# Refining a minibinder against an Xcc1710-like domain

The target is a bacterial Xcc1710-like domain-containing protein.

Target sequence: MKLNLDVNPNLNLVTGYGADHLMINKVRHDGNLLVTSDRIVTGWAQGGFDALRPEDFEAVRALAVEIVIIGTGARQRFPRPQIMRPLIDARIGFEVMDFAAACRTYNILASEGRSVAAALLFDPA

Starting binder sequence: MTREERVERFRRAMEDALEEMRREGLSKRSIAFYLNSFAGIARYPREKHGPEYAEEMLRIIRELLREVEESQ

The two are predicted to dock like this:
Amino acid sequence: MKLNLDVNPNLNLVTGYGADHLMINKVRHDGNLLVTSDRIVTGWAQGGFDALRPEDFEAVRALAVEIVIIGTGARQRFPRPQIMRPLIDARIGFEVMDFAAACRTYNILASEGRSVAAALLFDPA
Amino acid sequence: MTREERVERFRRAMEDALEEMRREGLSKRSIAFYLNSFAGIARYPREKHGPEYAEEMLRIIRELLREVEESQ
């Protein structure tokens, strides 16, 4: 999927994606990742959705953003509350949605200048 | 998956999550924080879901929040 966006050198924006990759400013990334306006964290949540642990969301908390958009794959999936405790306890706002919705929502919020991270999970291969 | 099936799947997931949070002793505030995390569909444009699904999700969230407030 191409999102029909121009490259923005001042802002990480999702410019496309597929089942196994994400394009940020037209640069390809192949694994689960965290994205903020100026940071990309790879090697995150390597076991995928079913292996998520609270430590994965401690890493998200460490980004120190106000809002987290969580993309859980082709369909919205529901991380258990125990896994989400780092964000809950820190009162960091988060929204859980499917991958495609997460990419669009992140782009909107980031383009508005919001303090936002996308935490993006692919479906298993 | 039909809209009705998605709504029922969402309801079951939220009810299971609520049971877990009560068992773990989370405060009403923390429970509300988690449940509201799924309201984003209603706040942001979505090609895939449409307004009817978003309204039903919000209705479920409000219902469960009311149950939390009335418990204990």

Every structure and outcome described here is a computed prediction, and none has been confirmed by experiment.

Candidate 1. The binder is mutated from E to S at position 24, in helix 1, where the glutamate only grazes target Q82. The predicted effect on binding, judged against the starting design, is neutral. The serine makes no lasting contact, which suggests that this peripheral position contributes little with either side chain. The starting design remains the baseline, the design on which the next candidate is built.

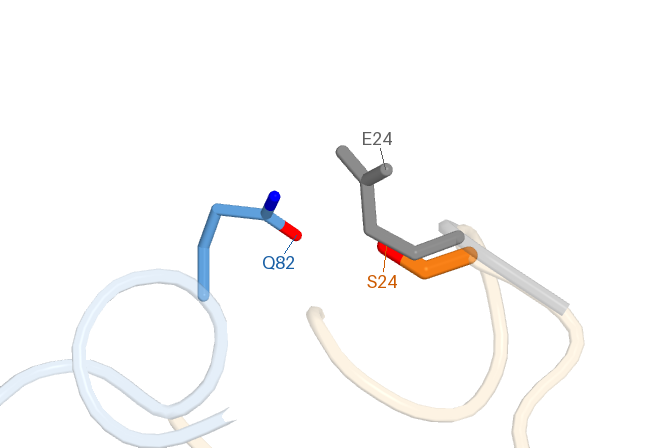
E to S at position 24 beside target Q82, with the old side chain in gray, the new one in orange and the target in blue. These views use one predicted model apiece and draw its polar contacts as dashes; the text goes by what most predictions agree on, which may be fewer bonds.

Candidate 2. The mutation is S to A at position 30, in helix 2, where the serine hydrogen-bonds to target R91. If you make this mutation, predicted binding stays about the same. The alanine brushes target I88, and binder Y44 loses its contact with target L109. The hydrogen bond appears dispensable, perhaps because water serves both partners about as well. The baseline keeps S30.

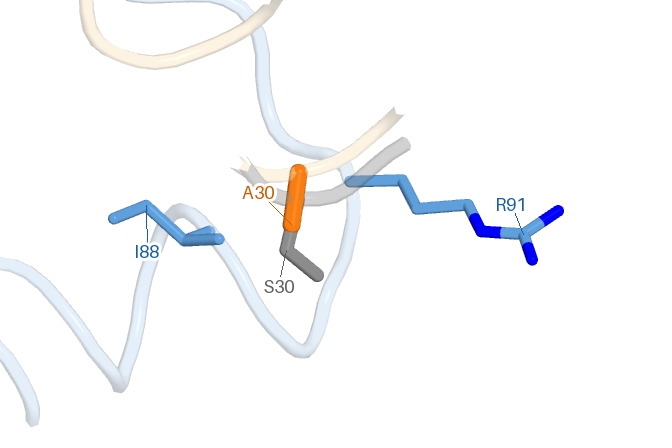
S to A at position 30, with target I88 and R91.

Candidate 3. The mutation is S to N at position 37, in helix 2. The serine rests against target F94, and its backbone hydrogen-bonds to that of target V96. For this variant, binding is predicted to improve. The asparagine still lies against F94 and now hydrogen-bonds to its backbone. The binder shifts, bringing its Y34 and F38 onto target F94 and its I41 onto target E95, while its G40 and R43 lose their bonds to E95 and its R29 stops packing against target R91. A longer side chain may seat the helix better along this target strand. N37 joins the baseline.

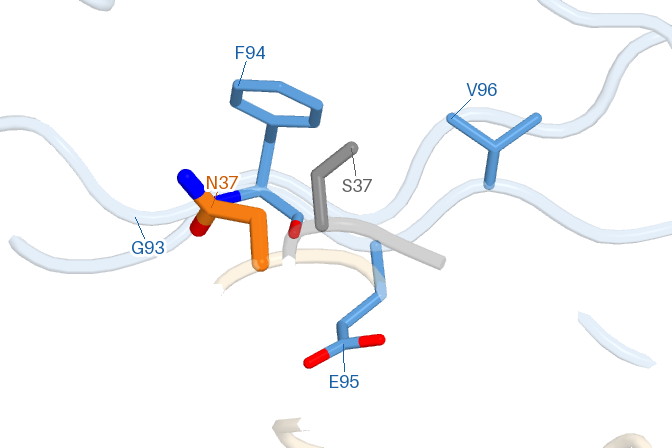
S to N at position 37, with target G93, F94, E95 and V96.

Candidate 4. The mutation is G to E at position 40, in helix 2, where the glycine makes only glancing contact with target E95. With the binder modified in this way, its predicted affinity falls. The glutamate touches E95 just as lightly. A likely explanation is that it brings two negative charges together without adding a compensating interaction. The baseline keeps G40.

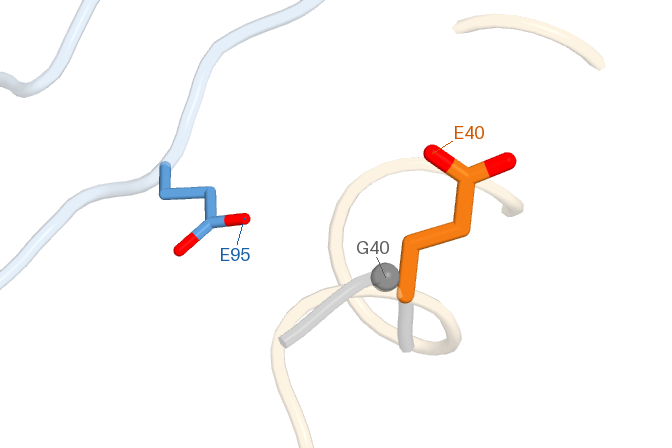
G to E at position 40, with target E95.

Candidate 5. The mutation is F to I at position 38, in helix 2, where the ring lies against target F78 and F94. The prediction flags a large loss of affinity. The isoleucine keeps both partners and adds packing and a backbone hydrogen bond with target V96. Other contacts come and go, with binder Y44 losing its packing against target Q76 and its bond to the backbone of target D98. The contacts do not readily explain so large a loss, though a flat ring may fit these two phenylalanines better than a branched side chain. F38 stays.

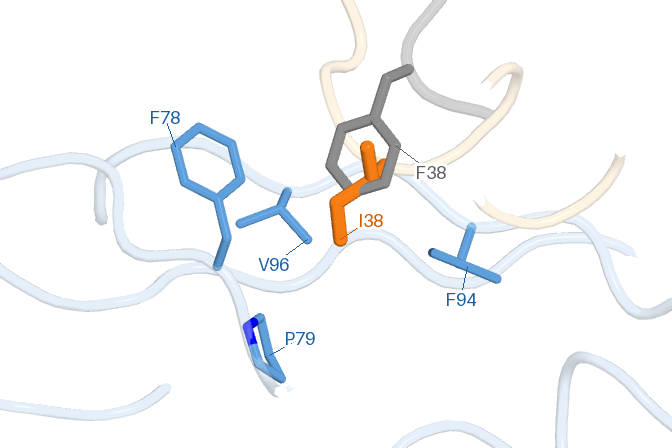
F to I at position 38, with target F78, P79, F94 and V96.

Candidate 6. The mutation is F to S at position 33, in helix 2, where the ring nestles against target I88, R91 and I92. The computed effect on binding, relative to the baseline, is a large reduction. The binder can no longer be placed reliably on the target. A small polar side chain presumably cannot replace the nonpolar surface that the ring buries. F33 stays.

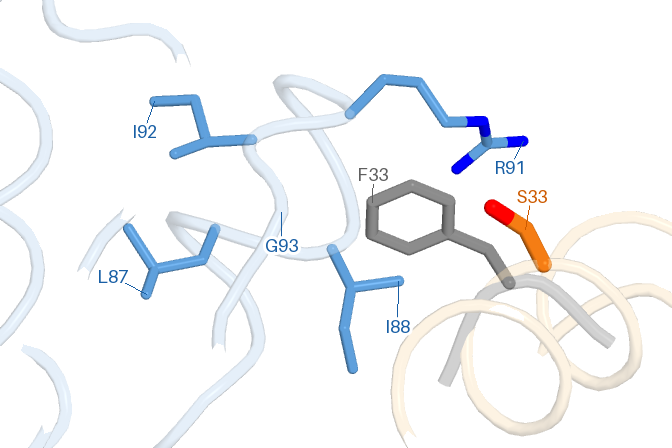
F to S at position 33, laid onto the baseline pose, with target I88, R91 and I92.

Candidate 7. Three mutations come together: E to D at position 24, R to E at position 29 and P to W at position 45, the last two in helix 2. Binder E24 grazes target Q82, binder R29 sits near the like charge of target R91, and the proline has no stable partner. If you make all three, predicted binding goes up. The tryptophan hydrogen-bonds to target Q76, the new glutamate lightly touches R91, and the aspartate makes no lasting contact. The added bond and the relief of charge repulsion may both help, but their effects cannot be separated. All three mutations enter the baseline.

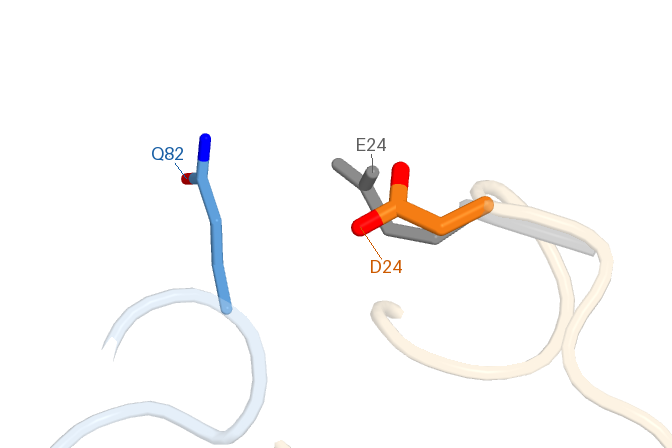
E to D at position 24, with target Q82.

Candidate 8. The mutations are E to Q at position 20, E to Q at position 29 and R to A at position 43. Binder E20, in helix 1, packs against target R80 and P81, forms a salt bridge with R80 and hydrogen-bonds to the backbone of target Q82. Binder E29 skims target R91, and binder R43 has no regular partner. For this variant, binding is expected to deteriorate sharply. Binder Q20 hydrogen-bonds to R80 and Q82 but lacks the salt bridge and the packing, while contacts at the other two positions are unchanged. Position 20 is thus the leading suspect, although it is not tested alone. The baseline stands.

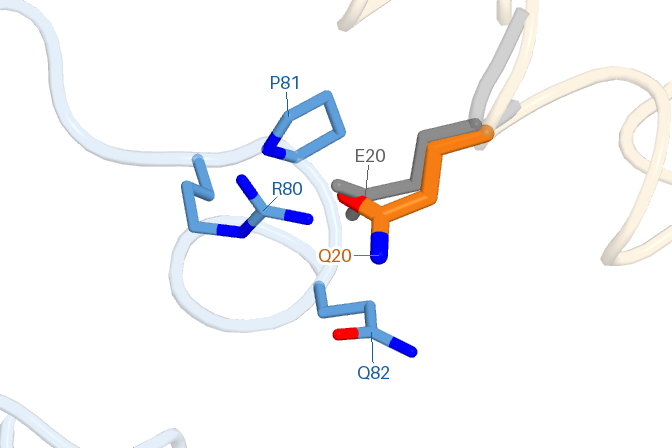
E to Q at position 20, with target R80, P81 and Q82.

Candidate 9. The mutation is R to E at position 62, in helix 3, where the arginine does not engage the target. Under this charge reversal, modelled affinity holds steady. The glutamate finds no partner either, and the position is probably too remote for its charge to matter. The baseline keeps R62.

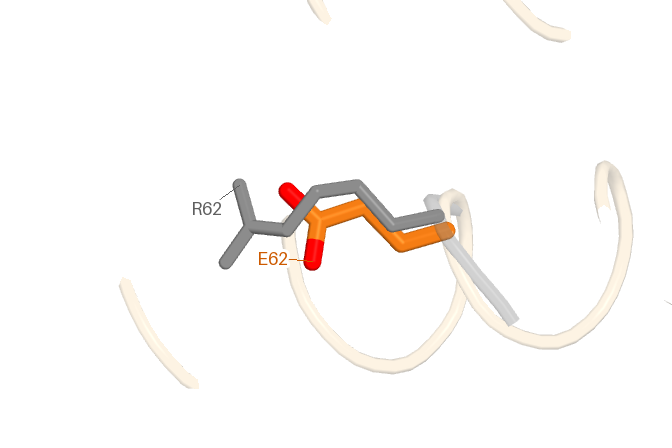
R to E at position 62, with no target residue near enough to be drawn.

Candidate 10. The mutations are L to W at position 26, F to Y at position 33 and N to L at position 37. The leucine, in the loop after helix 1, leans on target R85. The phenylalanine contacts target I88, R91 and I92, and the asparagine touches target F94 and bonds to its backbone. The prediction signals a large drop in affinity. The tryptophan spreads over target P81, R85 and I88, the tyrosine trades I92 for a hydrogen bond to the R91 backbone, and the new leucine lies against target G93 and F94 without the backbone bond. Added bulk or an awkwardly placed hydroxyl could spoil the fit, but the contacts single out no cause. None of the mutations is kept.

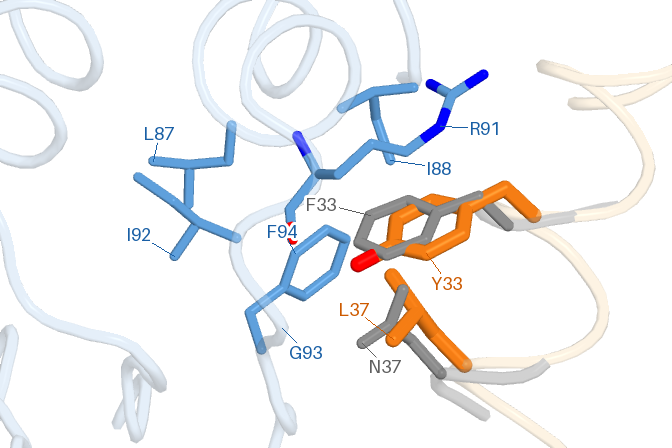
F to Y at position 33 and N to L at position 37, with target I88, R91, I92, G93 and F94.

Candidate 11. The mutation is F to L at position 10, in helix 1, where the ring meets target F78. Judged against the baseline, the effect on predicted binding is neutral. The leucine meets F78 too, so a sizeable hydrophobic side chain seems sufficient here, aromatic or not. The baseline keeps F10.

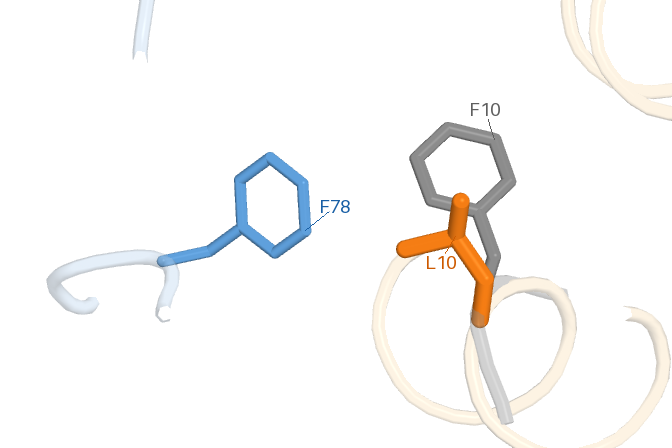
F to L at position 10, with target F78.

Candidate 12. The mutation is N to M at position 37, replacing the side chain that rests on target F94 and bonds to its backbone. If you make this mutation, computed binding stays put. The methionine lies across target G93 and F94. Binder A13 and F38 gain contacts with target F78 and V96 respectively, while binder Y44 loses target Q76. Packing can apparently stand in for the hydrogen bond, so reaching the strand may matter more than polarity. The baseline keeps N37.

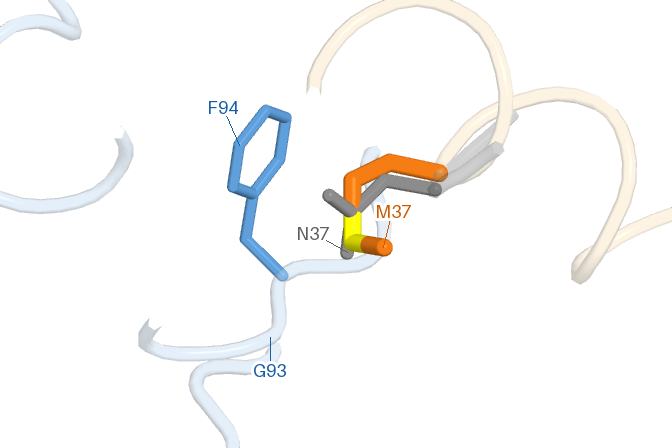
N to M at position 37, with target G93 and F94.

Candidate 13. Helix 2 receives S to V at position 30, F to R at position 33 and Y to F at position 34. The serine bonds to target R91, the phenylalanine contacts target I88, R91 and I92, and the tyrosine sits against target P81, I88 and F94. For this variant, binding is predicted to weaken greatly. The binder adopts a different pose, in which its V30 and R33 have no stable partners and its F34 meets target R104. An arginine in a largely nonpolar site beside R91 is a plausible cause, though the other mutations may contribute. The baseline stands.

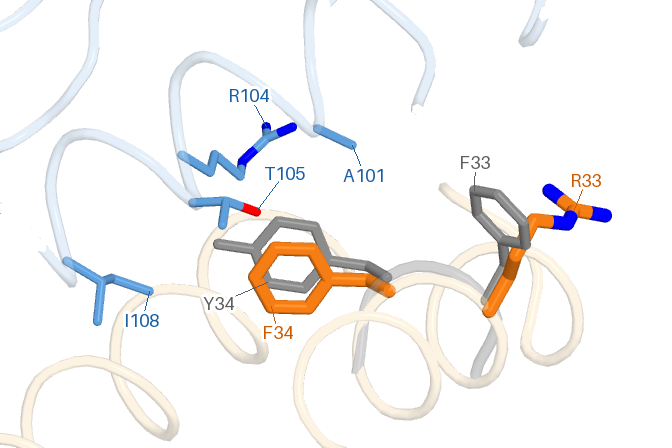
Y to F at position 34 and F to R at position 33, with the baseline laid onto the candidate's pose beside target A101, R104, T105 and I108.

Candidate 14. The mutation is Y to H at position 34, replacing the ring that sits against target P81, I88 and F94. With this modification, predicted affinity falls steeply. No dependable bound arrangement emerges. Histidine is smaller and more polar, and probably fills this hydrophobic site poorly. Y34 stays.

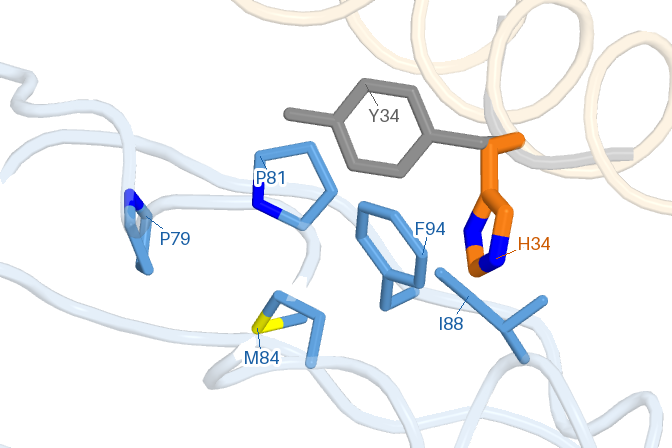
Y to H at position 34, laid onto the baseline pose, with target P79, P81, M84, I88 and F94.

Candidate 15. The mutation is F to M at position 33, the residue facing target I88, R91 and I92. The prediction points to a large loss of affinity. As with serine at this position, the binder's placement becomes uncertain. Because methionine is itself hydrophobic, the site seems to need the shape and rigidity of the ring as well. F33 stays.

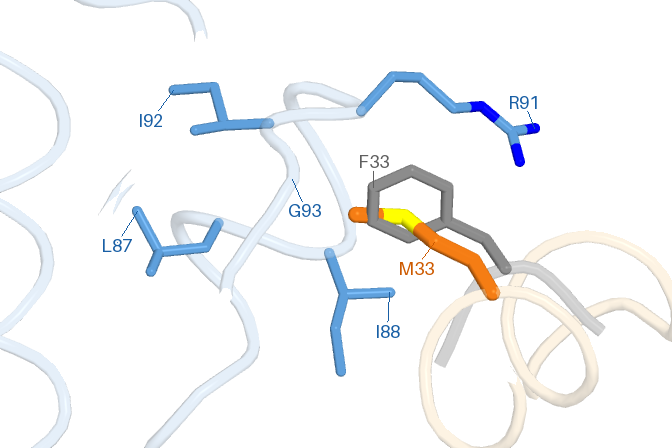
F to M at position 33, with target L87, I88, R91, I92 and G93.

Candidate 16. The mutations are E to L at position 20, Y to N at position 34 and R to G at position 43. The glutamate engages target R80, P81 and Q82, the tyrosine covers target P81, I88 and F94, and the arginine has no lasting contact. The expected effect on binding is a severe reduction. The modelled complex is too uncertain for new contacts to be read. Losing both a salt bridge and a large ring is a likely cause, and glycine may also loosen helix 2. The baseline stands.

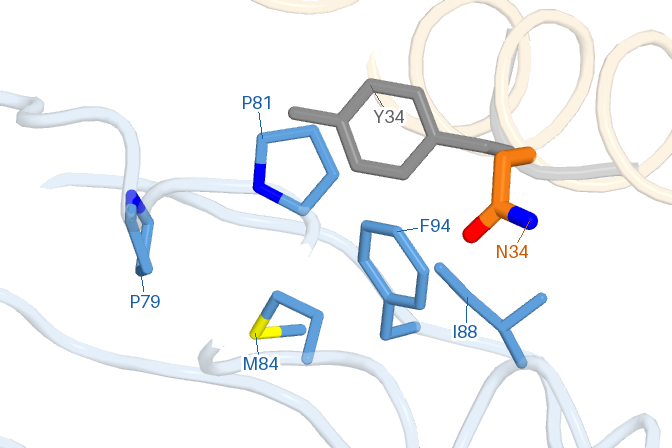
Y to N at position 34, laid onto the baseline pose, with target P79, P81, M84, I88 and F94.

Candidate 17. The mutations are A to I at position 39 and W to Y at position 45, in helix 2, and E to R at position 55, in helix 3. Only the tryptophan has a consistent contact, its hydrogen bond to target Q76. If you make these mutations, predicted binding goes down. The tyrosine rests against Q76 without bonding, binder Y44 loses its own contact with Q76, and the other two positions remain unengaged. A poorer fit around Q76 may be responsible, although indirect effects from positions 39 and 55 cannot be excluded. None is kept.

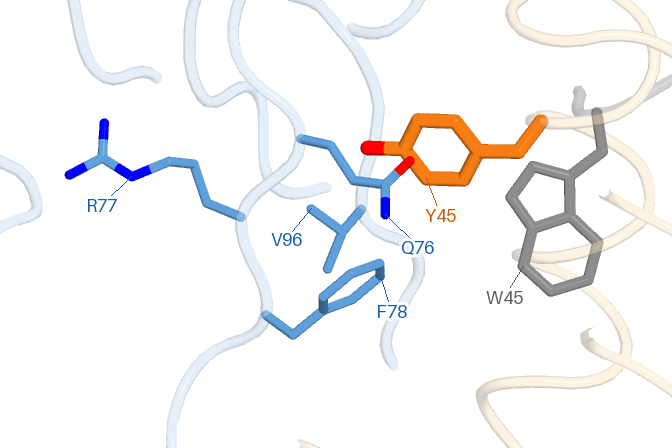
W to Y at position 45, with target Q76, R77, F78 and V96.

Candidate 18. The mutation is I to N at position 41, in helix 2, where the isoleucine presses against target E95. For this variant, binding is predicted to improve. The asparagine hydrogen-bonds to the backbone of target V96, while binder F38 gains contact with V96 and binder A13 with target F78. An amide paired with the strand's backbone probably suits this spot better than a hydrocarbon beside a charged residue. N41 joins the baseline.

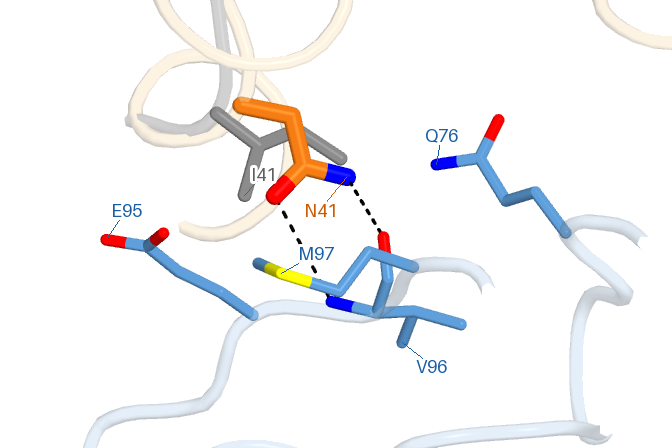
I to N at position 41, with target Q76, E95, V96 and M97.

The best design is candidate 18, which differs from the start in carrying D24, E29, N37, N41 and W45. Its interface is modelled with confidence, and it is predicted to bind far better than the starting design.

Final binder sequence: MTREERVERFRRAMEDALEEMRRDGLSKESIAFYLNNFAGNARYWREKHGPEYAEEMLRIIRELLREVEESQ

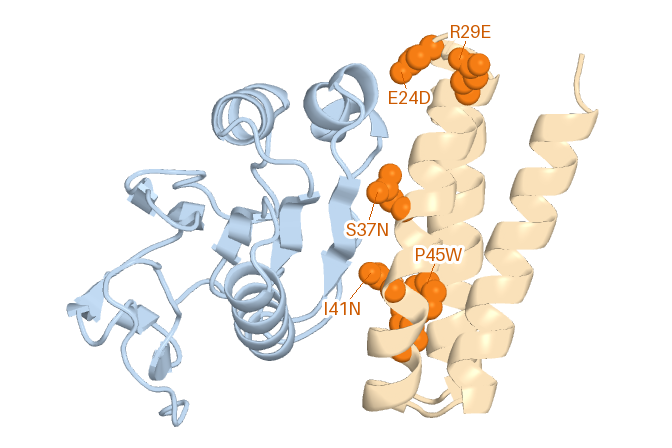
The final complex, with the target in pale blue, the binder in pale orange and the side chains that differ from the start as orange spheres.

Against this target, the predictions favor an aromatic face on helix 2. Binder F33 meets target I88, R91 and I92, binder Y34 covers target P81, M84, I88 and F94 and bonds to the P79 backbone, and binder F38 meets target F78, F94 and V96. Beside these rings, they favor side chains that reach the target strand: asparagine at position 41 for the V96 backbone, and asparagine or methionine at position 37 for F94.

Around this core, binder position 10 accepts phenylalanine or leucine against target F78. Combined mutations suggest, less firmly, glutamate at position 20 for target R80, tryptophan at position 45 for target Q76, and no positive charge at position 29 near target R91. Binder Y44 and K48 engage target D98 but are untested, while positions 24, 30 and 62 tolerate the single mutations tried. The predictions argue against placing a negative charge at position 40 beside target E95 and, most strongly, against replacing the rings at positions 33, 34 and 38 with smaller or nonaromatic side chains.